User: The target is the PTS EIIA type-1 domain-containing protein from Brevibacterium: MAVTIAAPITGTVIPLTEVPDPVFAKALVGPGVAIDPGEAATLTVTAPVSGKLTSLKPHAFVISHRPDQGVLVHLGIDTVHLKGAGFTLRAEAGQQVEAGDELIVWDLGTAREAEKSVVVPVVVLEANAGDLTLAEAGPIDAGDALIRIG

The starting design is a 70-residue minibinder: SLLEPIVYRLLEFVSQIADPNDPEERAIRKYIEDRFYAAKDDKSLTEDQQSLKLKETFQEFRALMNAANQ

The predicted pose of the binder on its target:
């Protein structure tokens, strides 16, 4: 059964290989794409898929849309070092969520002032590249189809 | 070395996913951490081979976590 992963933010789709972090660029934690929010000042980050929010941190979350597969969304690069600054949680870990639910409000100013990249990798943790159909590089709106699994 | 920052990043992902208050998940995290460092420190491997072993170790982490949550 095919599963659609929606864009969690509006921005520009770029290949995962263009993320300035070798863990993402080499797909060490899974295949996927990234979204560059461009000049956005604030983002409302939404659930890309329905499922259990098995991990929620200010800068990243994992949704398990089924027991054996998770989707990781990571807000910026090295943004764990901001220690939550700029991020406001709208959900709780362990919660069942629906695609489109607001999870995190992100004020990008803090990351930009700290000179952190604000690109957003979206990866499927238990997948191989051949299992996915990826959106083409270019503009995308939050809620649009980003990745099809299957 | 280039791999040391990669291992630190992988440990961040492991810490996001494994619950430190669950004894089984804590044991899984420790096992995987040791495997990451073993791969990084293995002088018999090229950097590409070390990177592949890190990827395979992360896949094992996810498989162990999925089994533990059944």
């Amino acid at each position: 059964m095919a599963v659609t992963i929606a864009a969690p933010i509006t921005g520009t789709v770029i290949p995962l290989t263009e993320v300035p972090d070798p863990v993402f660029a080499k797909a060490l934690v899974g295949p996927g794409v990234a979204i560059d929010p461009g000049e956005a000042a604030t983002l409302t980050v939404t659930a890309p898929v329905s499922g259990k929010l098995t991990s929620l941190k200010p800068h990243a979350f994992v949704i398990s849309h089924r027991p054996d597969q998770g989707v990781l969304v990571h807000l910026g690069i090295d943004t764990v070092h901001l220690k939550g600054a700029g991020f406001t949680l709208r959900a709780e870990a362990g919660q069942q969520v629906e695609a489109g639910d607001e999870l995190i409000v992100w004020d990008l100013g803090t990351a930009r002032e700290a000179e952190k990249s604000v690109v957003v990798p979206v990866v499927v943790l238990e997948a191989n590249a051949g299992d996915l159909t990826l959106a083409e590089a270019g503009p995308i709106d939050a809620g649009d189809a980003l990745i099809r699994i299957g | 070395s280039l791999l040391e920052p990669i291992v630190y990043r992988l440990l961040e992902f492991v810490s996001q996913i494994a619950d430190p208050n669950d004894p089984e998940e804590r044991a899984i995290r420790k096992y995987i951490e040791d495997r990451f460092y073993a791969a990084k420190d293995d002088k018999s491997l090229t950097e590409d081979q070390q990177s592949l072993k890190l990827k395979e170790t992360f896949q094992e982490f996810r498989a162990l976590m999925n089994a533990a949550n059944q």

Where do they meet?

Expert: Binder helix 1 lies across a hydrophobic target patch around Val23, Phe24 and Val29, beside the acidic Asp21 and Asp78. Helix 3 reaches target Leu28, Val29, Asp68, Leu125 and Glu126. All structures and outcomes here are computed predictions, untested by experiment.

User: What happens on mutating the binder's leucine 10 to valine and glutamate 12 to threonine?

Expert: In helix 1, Leu10 rests on target Val23, while Glu12 grazes Val80 and His81. The mutant greatly underperforms in silico against the parent, meaning the best design so far. It has no reliable placement on the target. Two beta-branched residues may weaken the helix, but their effects cannot be separated.

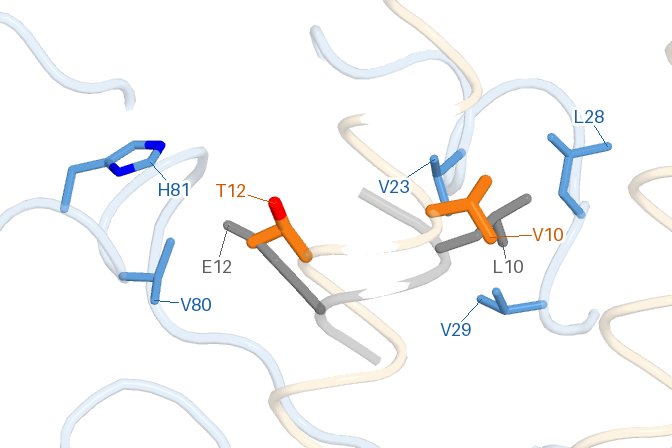
Leucine 10 to valine and glutamate 12 to threonine, with old side chains gray, new ones orange, and target residues including Val23, Val80 and His81 blue. In every panel, a dashed line is a polar contact in that particular model; some don't hold up in repeat predictions, and the text doesn't count them.

User: And lysine 55 to phenylalanine?

Expert: Lys55, in helix 3, lies against target Leu28. The mutation is predicted to destabilize the complex severely, leaving the binder's position uncertain. Perhaps a rigid ring cannot fit where the flexible lysine does.

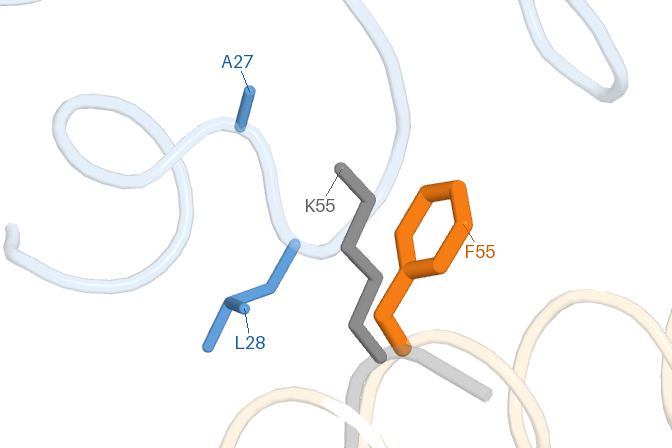
Lysine 55 to phenylalanine, beside target Ala27 and Leu28.

User: What about phenylalanine 13 to isoleucine?

Expert: Phe13, in helix 1, contacts target Val23, Phe24, Val29, Leu72 and His74. This mutant far outperforms in silico and becomes the parent. Ile13 keeps Phe24, Val29 and Leu72. Binder Glu12 gains hydrogen bonds to target His59 and His74, while binder Asn66 loses its bond to Glu126. The smaller side chain may let the helix settle better.

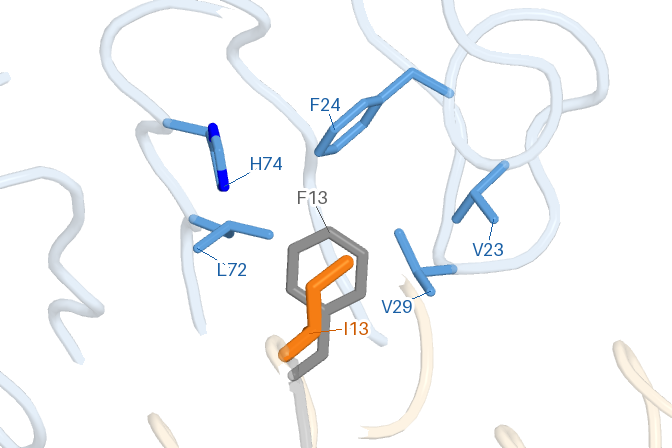
Phenylalanine 13 to isoleucine, among target Phe24, Val29 and Leu72.

User: Leucine 10 to tyrosine with phenylalanine 58 to methionine?

Expert: Leu10 touches target Val23, and Phe58, in helix 3, sits on target Val29 and Leu125. The pair underperforms in silico. Tyr10 adds target Leu28, but Met58 only brushes Leu28 and Val29. Lost ring packing may outweigh the gain, though neither mutation is isolated.

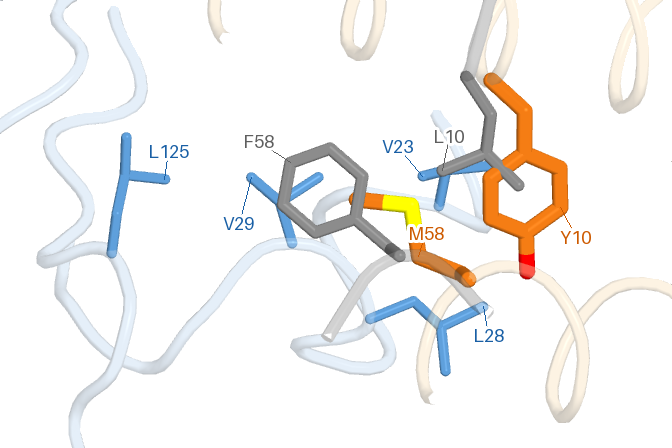
Leucine 10 to tyrosine and phenylalanine 58 to methionine, near target Val23, Leu28 and Val29.

User: How does phenylalanine 58 to tyrosine fare?

Expert: Phe58 spans target Val29 and Leu125. Adding the hydroxyl is predicted to destabilize the complex greatly. Tyr58 keeps only Val29, and binder Asn66 leaves target Asp68. This hydrophobic spot probably accommodates a polar tip poorly.

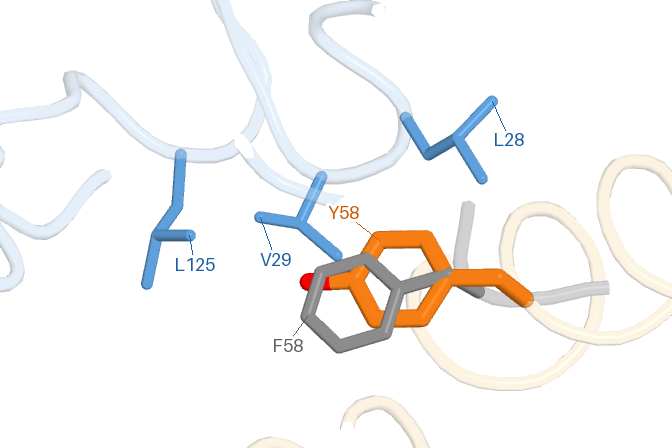
Phenylalanine 58 to tyrosine, beside target Val29 and Leu125.

User: Leucine 10 to phenylalanine plus glutamate 12 to tyrosine?

Expert: Leu10 meets target Val23; Glu12 hydrogen-bonds to target His59 and His74 and touches Val80. In silico, the mutant underperforms badly. No dependable arrangement emerges, so crowding by the rings is only a guess.

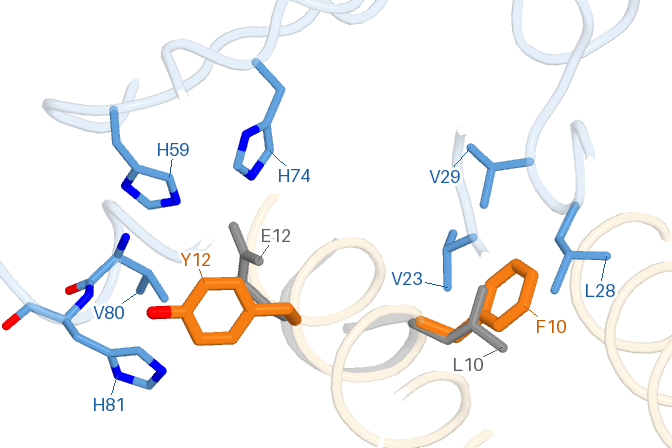
Leucine 10 to phenylalanine and glutamate 12 to tyrosine, overlaid on the parent's pose near target Val23, His59 and His74.

User: What of leucine 10 to asparagine and asparagine 66 to histidine?

Expert: Leu10 covers target Val23, and Asn66, in helix 3, touches target Asp68. Together the mutations are predicted to destabilize the complex sharply. Asn10 still meets Val23, and His66 adds hydrogen bonds to target Glu126 and the Pro67 backbone, but binder Ile13 loses Leu72. Placing a polar amide against Val23 could be the cost.

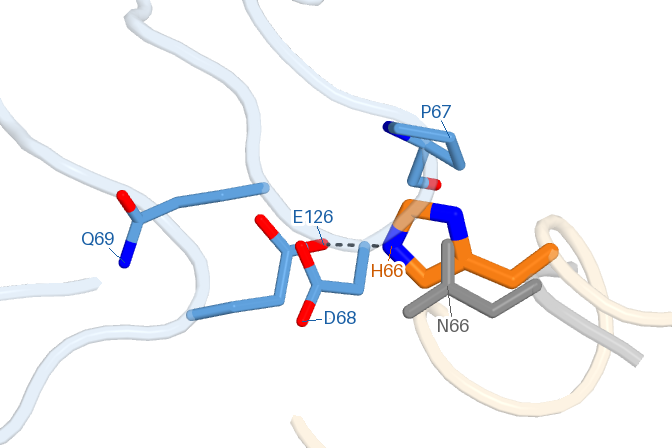
Asparagine 66 to histidine, near target Pro67, Asp68 and Glu126.

User: And glutamate 12 to phenylalanine alone?

Expert: Glu12 bonds to target His59 and His74 beside Val80. The mutant underperforms in silico by a wide margin and cannot be placed with confidence. A bulky ring may not suit this partly polar edge.

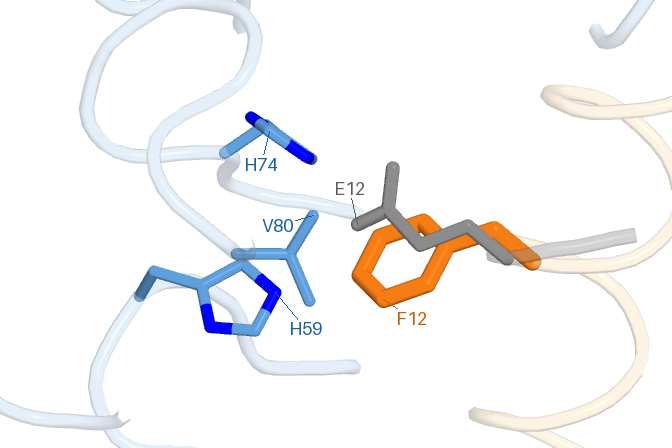
Glutamate 12 to phenylalanine, beside target His59, His74 and Val80.

User: Isoleucine 17 to threonine?

Expert: Ile17, in helix 1, just reaches target Ser55, Val62 and Leu125. Threonine is predicted to destabilize the complex. Thr17 actually sits more firmly on Val62, so the contacts do not explain the result.

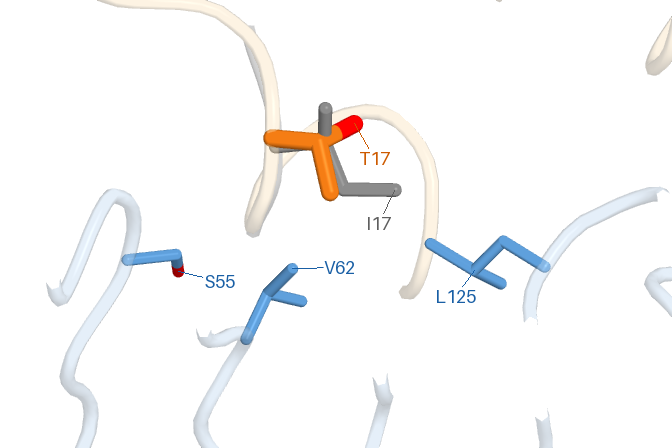
Isoleucine 17 to threonine, near target Ser55, Val62 and Leu125.

User: What does arginine 9 to tyrosine do?

Expert: Arg9, in helix 1, forms salt bridges with target Asp21 and Asp78 and touches Val23. Its replacement underperforms heavily in silico. Tyr9 contacts those residues and Phe24, and hydrogen-bonds to target His74 and the Asp78 backbone. These apparently cannot replace a positive charge between two acids.

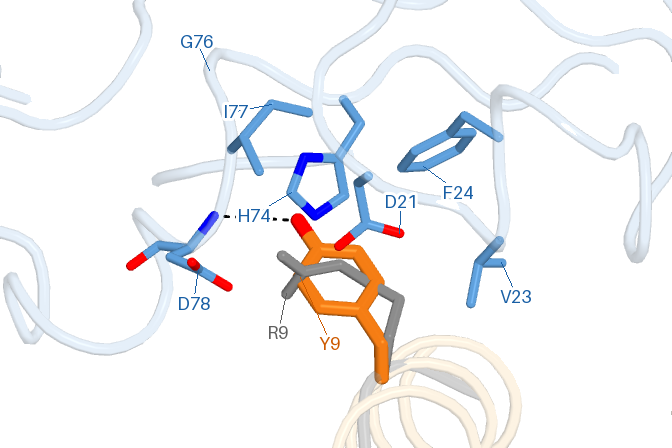
Arginine 9 to tyrosine, among target Asp21, His74 and Asp78.

User: Phenylalanine 58 to methionine with arginine 62 to tyrosine?

Expert: Phe58 rests on target Val29 and Leu125; Arg62, a turn along helix 3, touches Leu125 and forms a salt bridge with Glu126. The combination is predicted to destabilize the complex. Met58 makes only glancing contact, and Tyr62 trades the salt bridge for a hydrogen bond to the target's Val29 backbone. Either loss could matter.

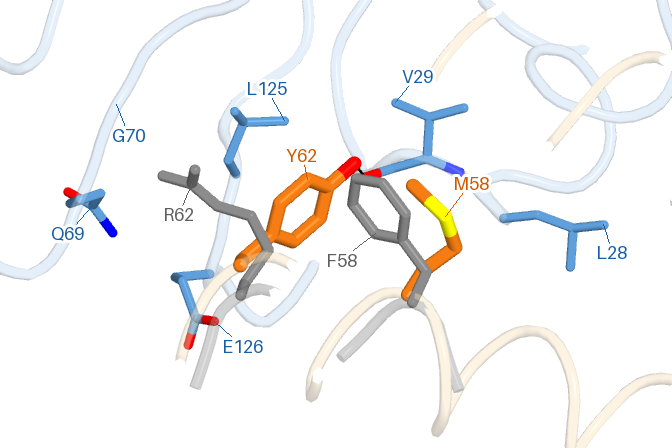
Phenylalanine 58 to methionine and arginine 62 to tyrosine, near target Val29, Leu125 and Glu126.

User: And glutamine 16 to isoleucine?

Expert: Gln16, in helix 1, hydrogen-bonds to target His59 and, through its backbone, to Ser55. The mutation is predicted to stabilize the complex greatly and joins Ile13 in the parent. Ile16 keeps the backbone bond and nestles against target Lys57, His59 and Ala60. Elsewhere in the binder, Ile17 gains target Val62 and Asn66 regains Glu126, though Ile13 loses Leu72. Nonpolar packing seems worth more here than the amide's bond.

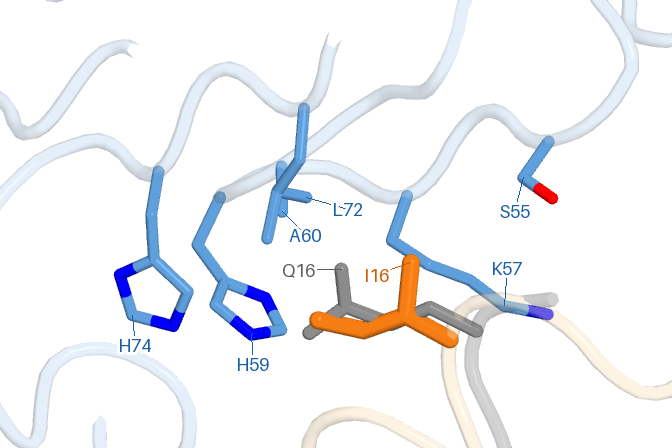
Glutamine 16 to isoleucine, beside target Lys57, His59 and Ala60.

User: Lysine 55 to histidine and phenylalanine 58 to aspartate?

Expert: Lys55 touches target Leu28, and Phe58 covers Val29 and Leu125. This mutant greatly underperforms in silico. His55 has no lasting contact, Asp58 merely skims Leu28, and binder Ile16 and Ile17 change partners. Helix 3 probably loses its hydrophobic footing.

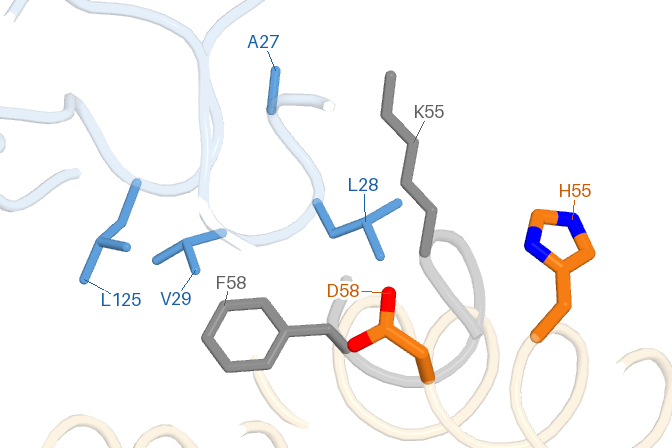
Lysine 55 to histidine and phenylalanine 58 to aspartate, near target Leu28, Val29 and Leu125.

User: How about glutamate 12 to lysine?

Expert: Glu12 still bonds to target His59 and His74 and touches Val80. The charge reversal is about neutral in silico, so the parent stays. Lys12 only grazes target Val80 and His81, suggesting that those hydrogen bonds are dispensable.

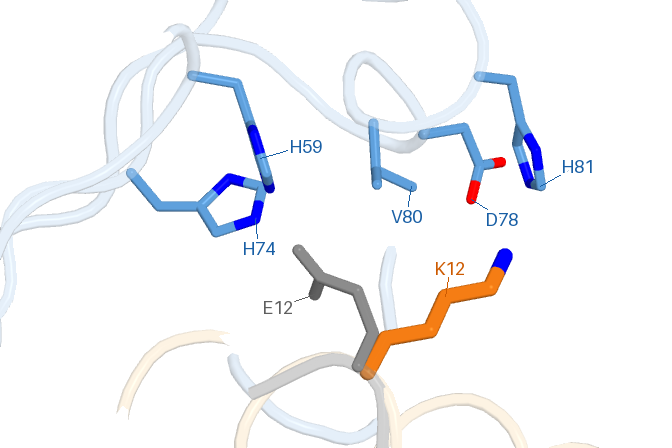
Glutamate 12 to lysine, near target His59, His74, Val80 and His81.

User: Asparagine 66 to leucine?

Expert: Asn66 touches target Asp68 and hydrogen-bonds to Glu126. Predicted stability is essentially unchanged, and the mutation is not kept. Leu66 lies against both residues, so packing may offset the lost bond.

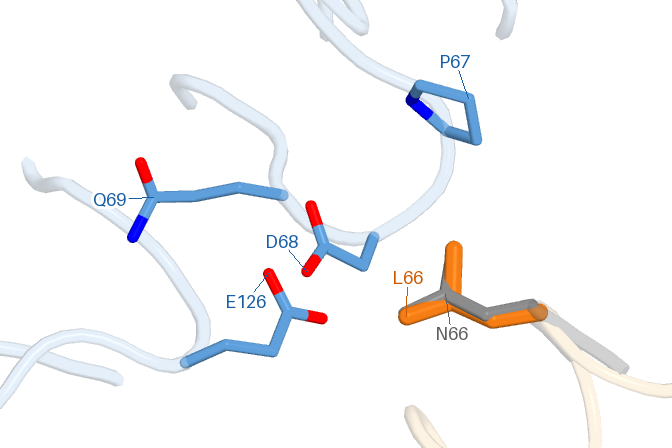
Asparagine 66 to leucine, beside target Asp68 and Glu126.

User: Proline 5 to glutamate with glutamate 12 to asparagine?

Expert: Pro5, early in helix 1, has no persistent target contact, while Glu12 bonds to target His59 and His74. The mutant outperforms in silico and becomes the parent. Asn12 scarcely reaches target Val80, but binder Glu5 and Leu2 now meet Pro22, and binder Ile6 exchanges Val23 for Lys26 and Leu28. Removing proline may let the helix's start lie better, though neither mutation can be credited alone.

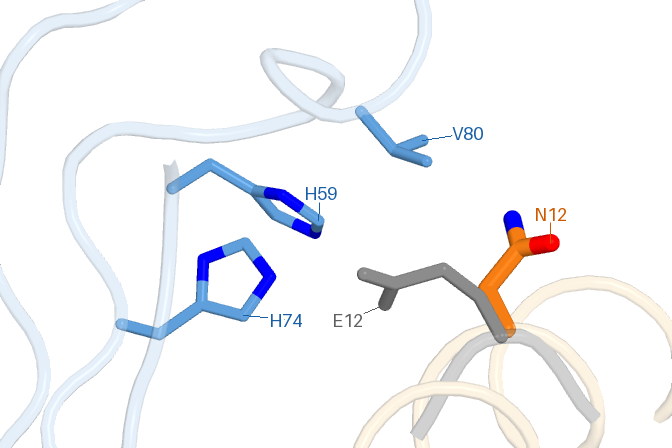
Glutamate 12 to asparagine, near target His59, His74 and Val80.

User: What about isoleucine 13 to arginine?

Expert: Ile13 sits on target Phe24 and Val29. Arginine is predicted to destabilize the complex. It keeps Phe24 and gains a salt bridge to target Asp21, but loses Val29, while binder Ile17 leaves Val62. A long, charged side chain probably suits this patch poorly.

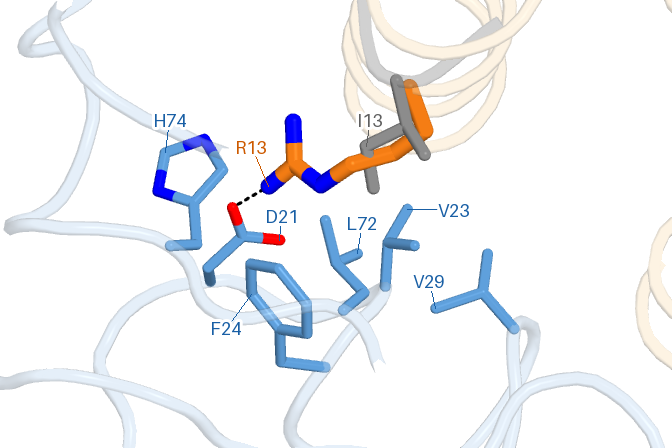
Isoleucine 13 to arginine, among target Asp21, Phe24 and Val29.

User: And isoleucine 13 to valine?

Expert: Starting from the same contacts with target Phe24 and Val29, this mutant roughly matches the parent in silico, and Ile13 stays. Val13 touches target Phe24, Val29 and Leu72 only lightly, so being compact and nonpolar may be enough.

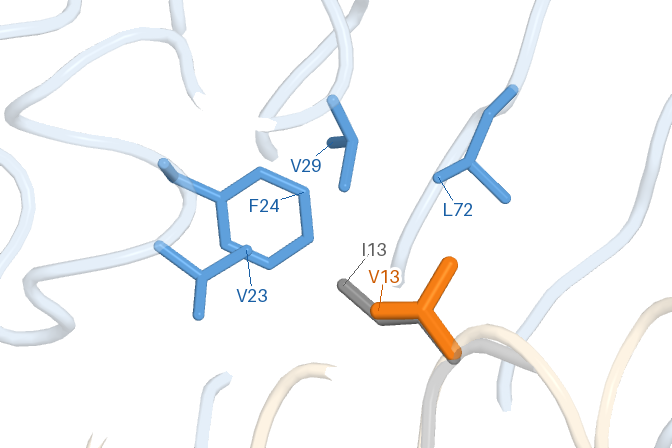
Isoleucine 13 to valine, beside target Phe24, Val29 and Leu72.

User: Isoleucine 6 to leucine?

Expert: Ile6, in helix 1, contacts target Pro22, Lys26 and Leu28. Predicted stability hardly moves, and the parent is retained. Leu6 swaps Lys26 for Val23 while binder Leu2 picks up Lys26, plausibly an even exchange.

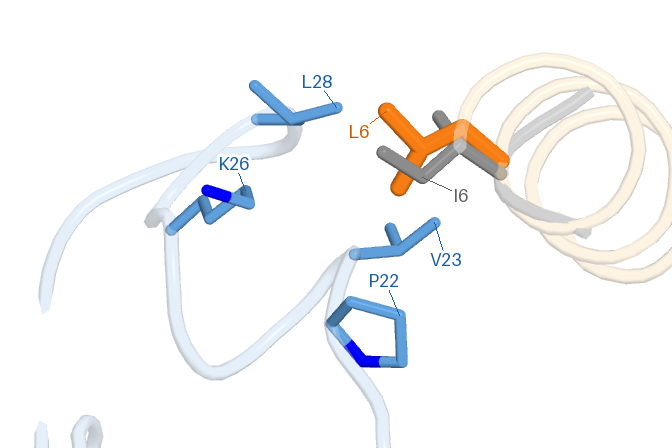
Isoleucine 6 to leucine, near target Pro22, Val23, Lys26 and Leu28.

User: Which design comes out best overall?

Expert: The one carrying proline 5 to glutamate, glutamate 12 to asparagine, phenylalanine 13 to isoleucine and glutamine 16 to isoleucine. It far outperforms the start in silico, with a confidently predicted interface.

Its sequence is: SLLEEIVYRLLNIVSIIADPNDPEERAIRKYIEDRFYAAKDDKSLTEDQQSLKLKETFQEFRALMNAANQ

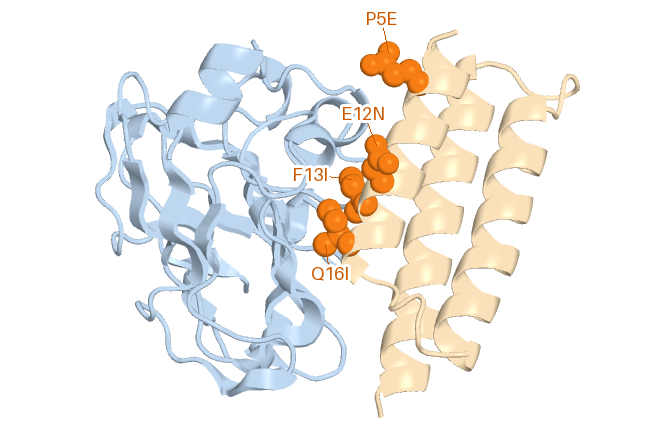
The whole final complex, with the target pale blue, the binder pale orange and side chains that differ from the start as orange spheres.

User: So what does this target want from a binder?

Expert: The predictions favor hydrophobic packing flanked by salt bridges. On helix 1, that means a compact aliphatic residue at 13 over target Phe24 and Val29, isoleucine at 16 against Lys57 and Ala60, isoleucine at 17 by Val62, and arginine at 9 between Asp21 and Asp78. Position 6 takes isoleucine or leucine near target Pro22. Leu10 on target Val23 looks worth keeping, although it is never mutated alone.

On helix 3, they favor Lys55 on target Leu28, Phe58 on Val29 and Leu125, and, less certainly, Arg62 paired with Glu126. Binder positions 12 and 66 can give up their hydrogen bonds.

They disfavor aromatic rings at binder positions 9, 12, 13 and 55, arginine at 13, and polar groups at 17 or 58. Extra contacts alone are a poor guide, especially when they cost a salt bridge or well-fitted nonpolar packing.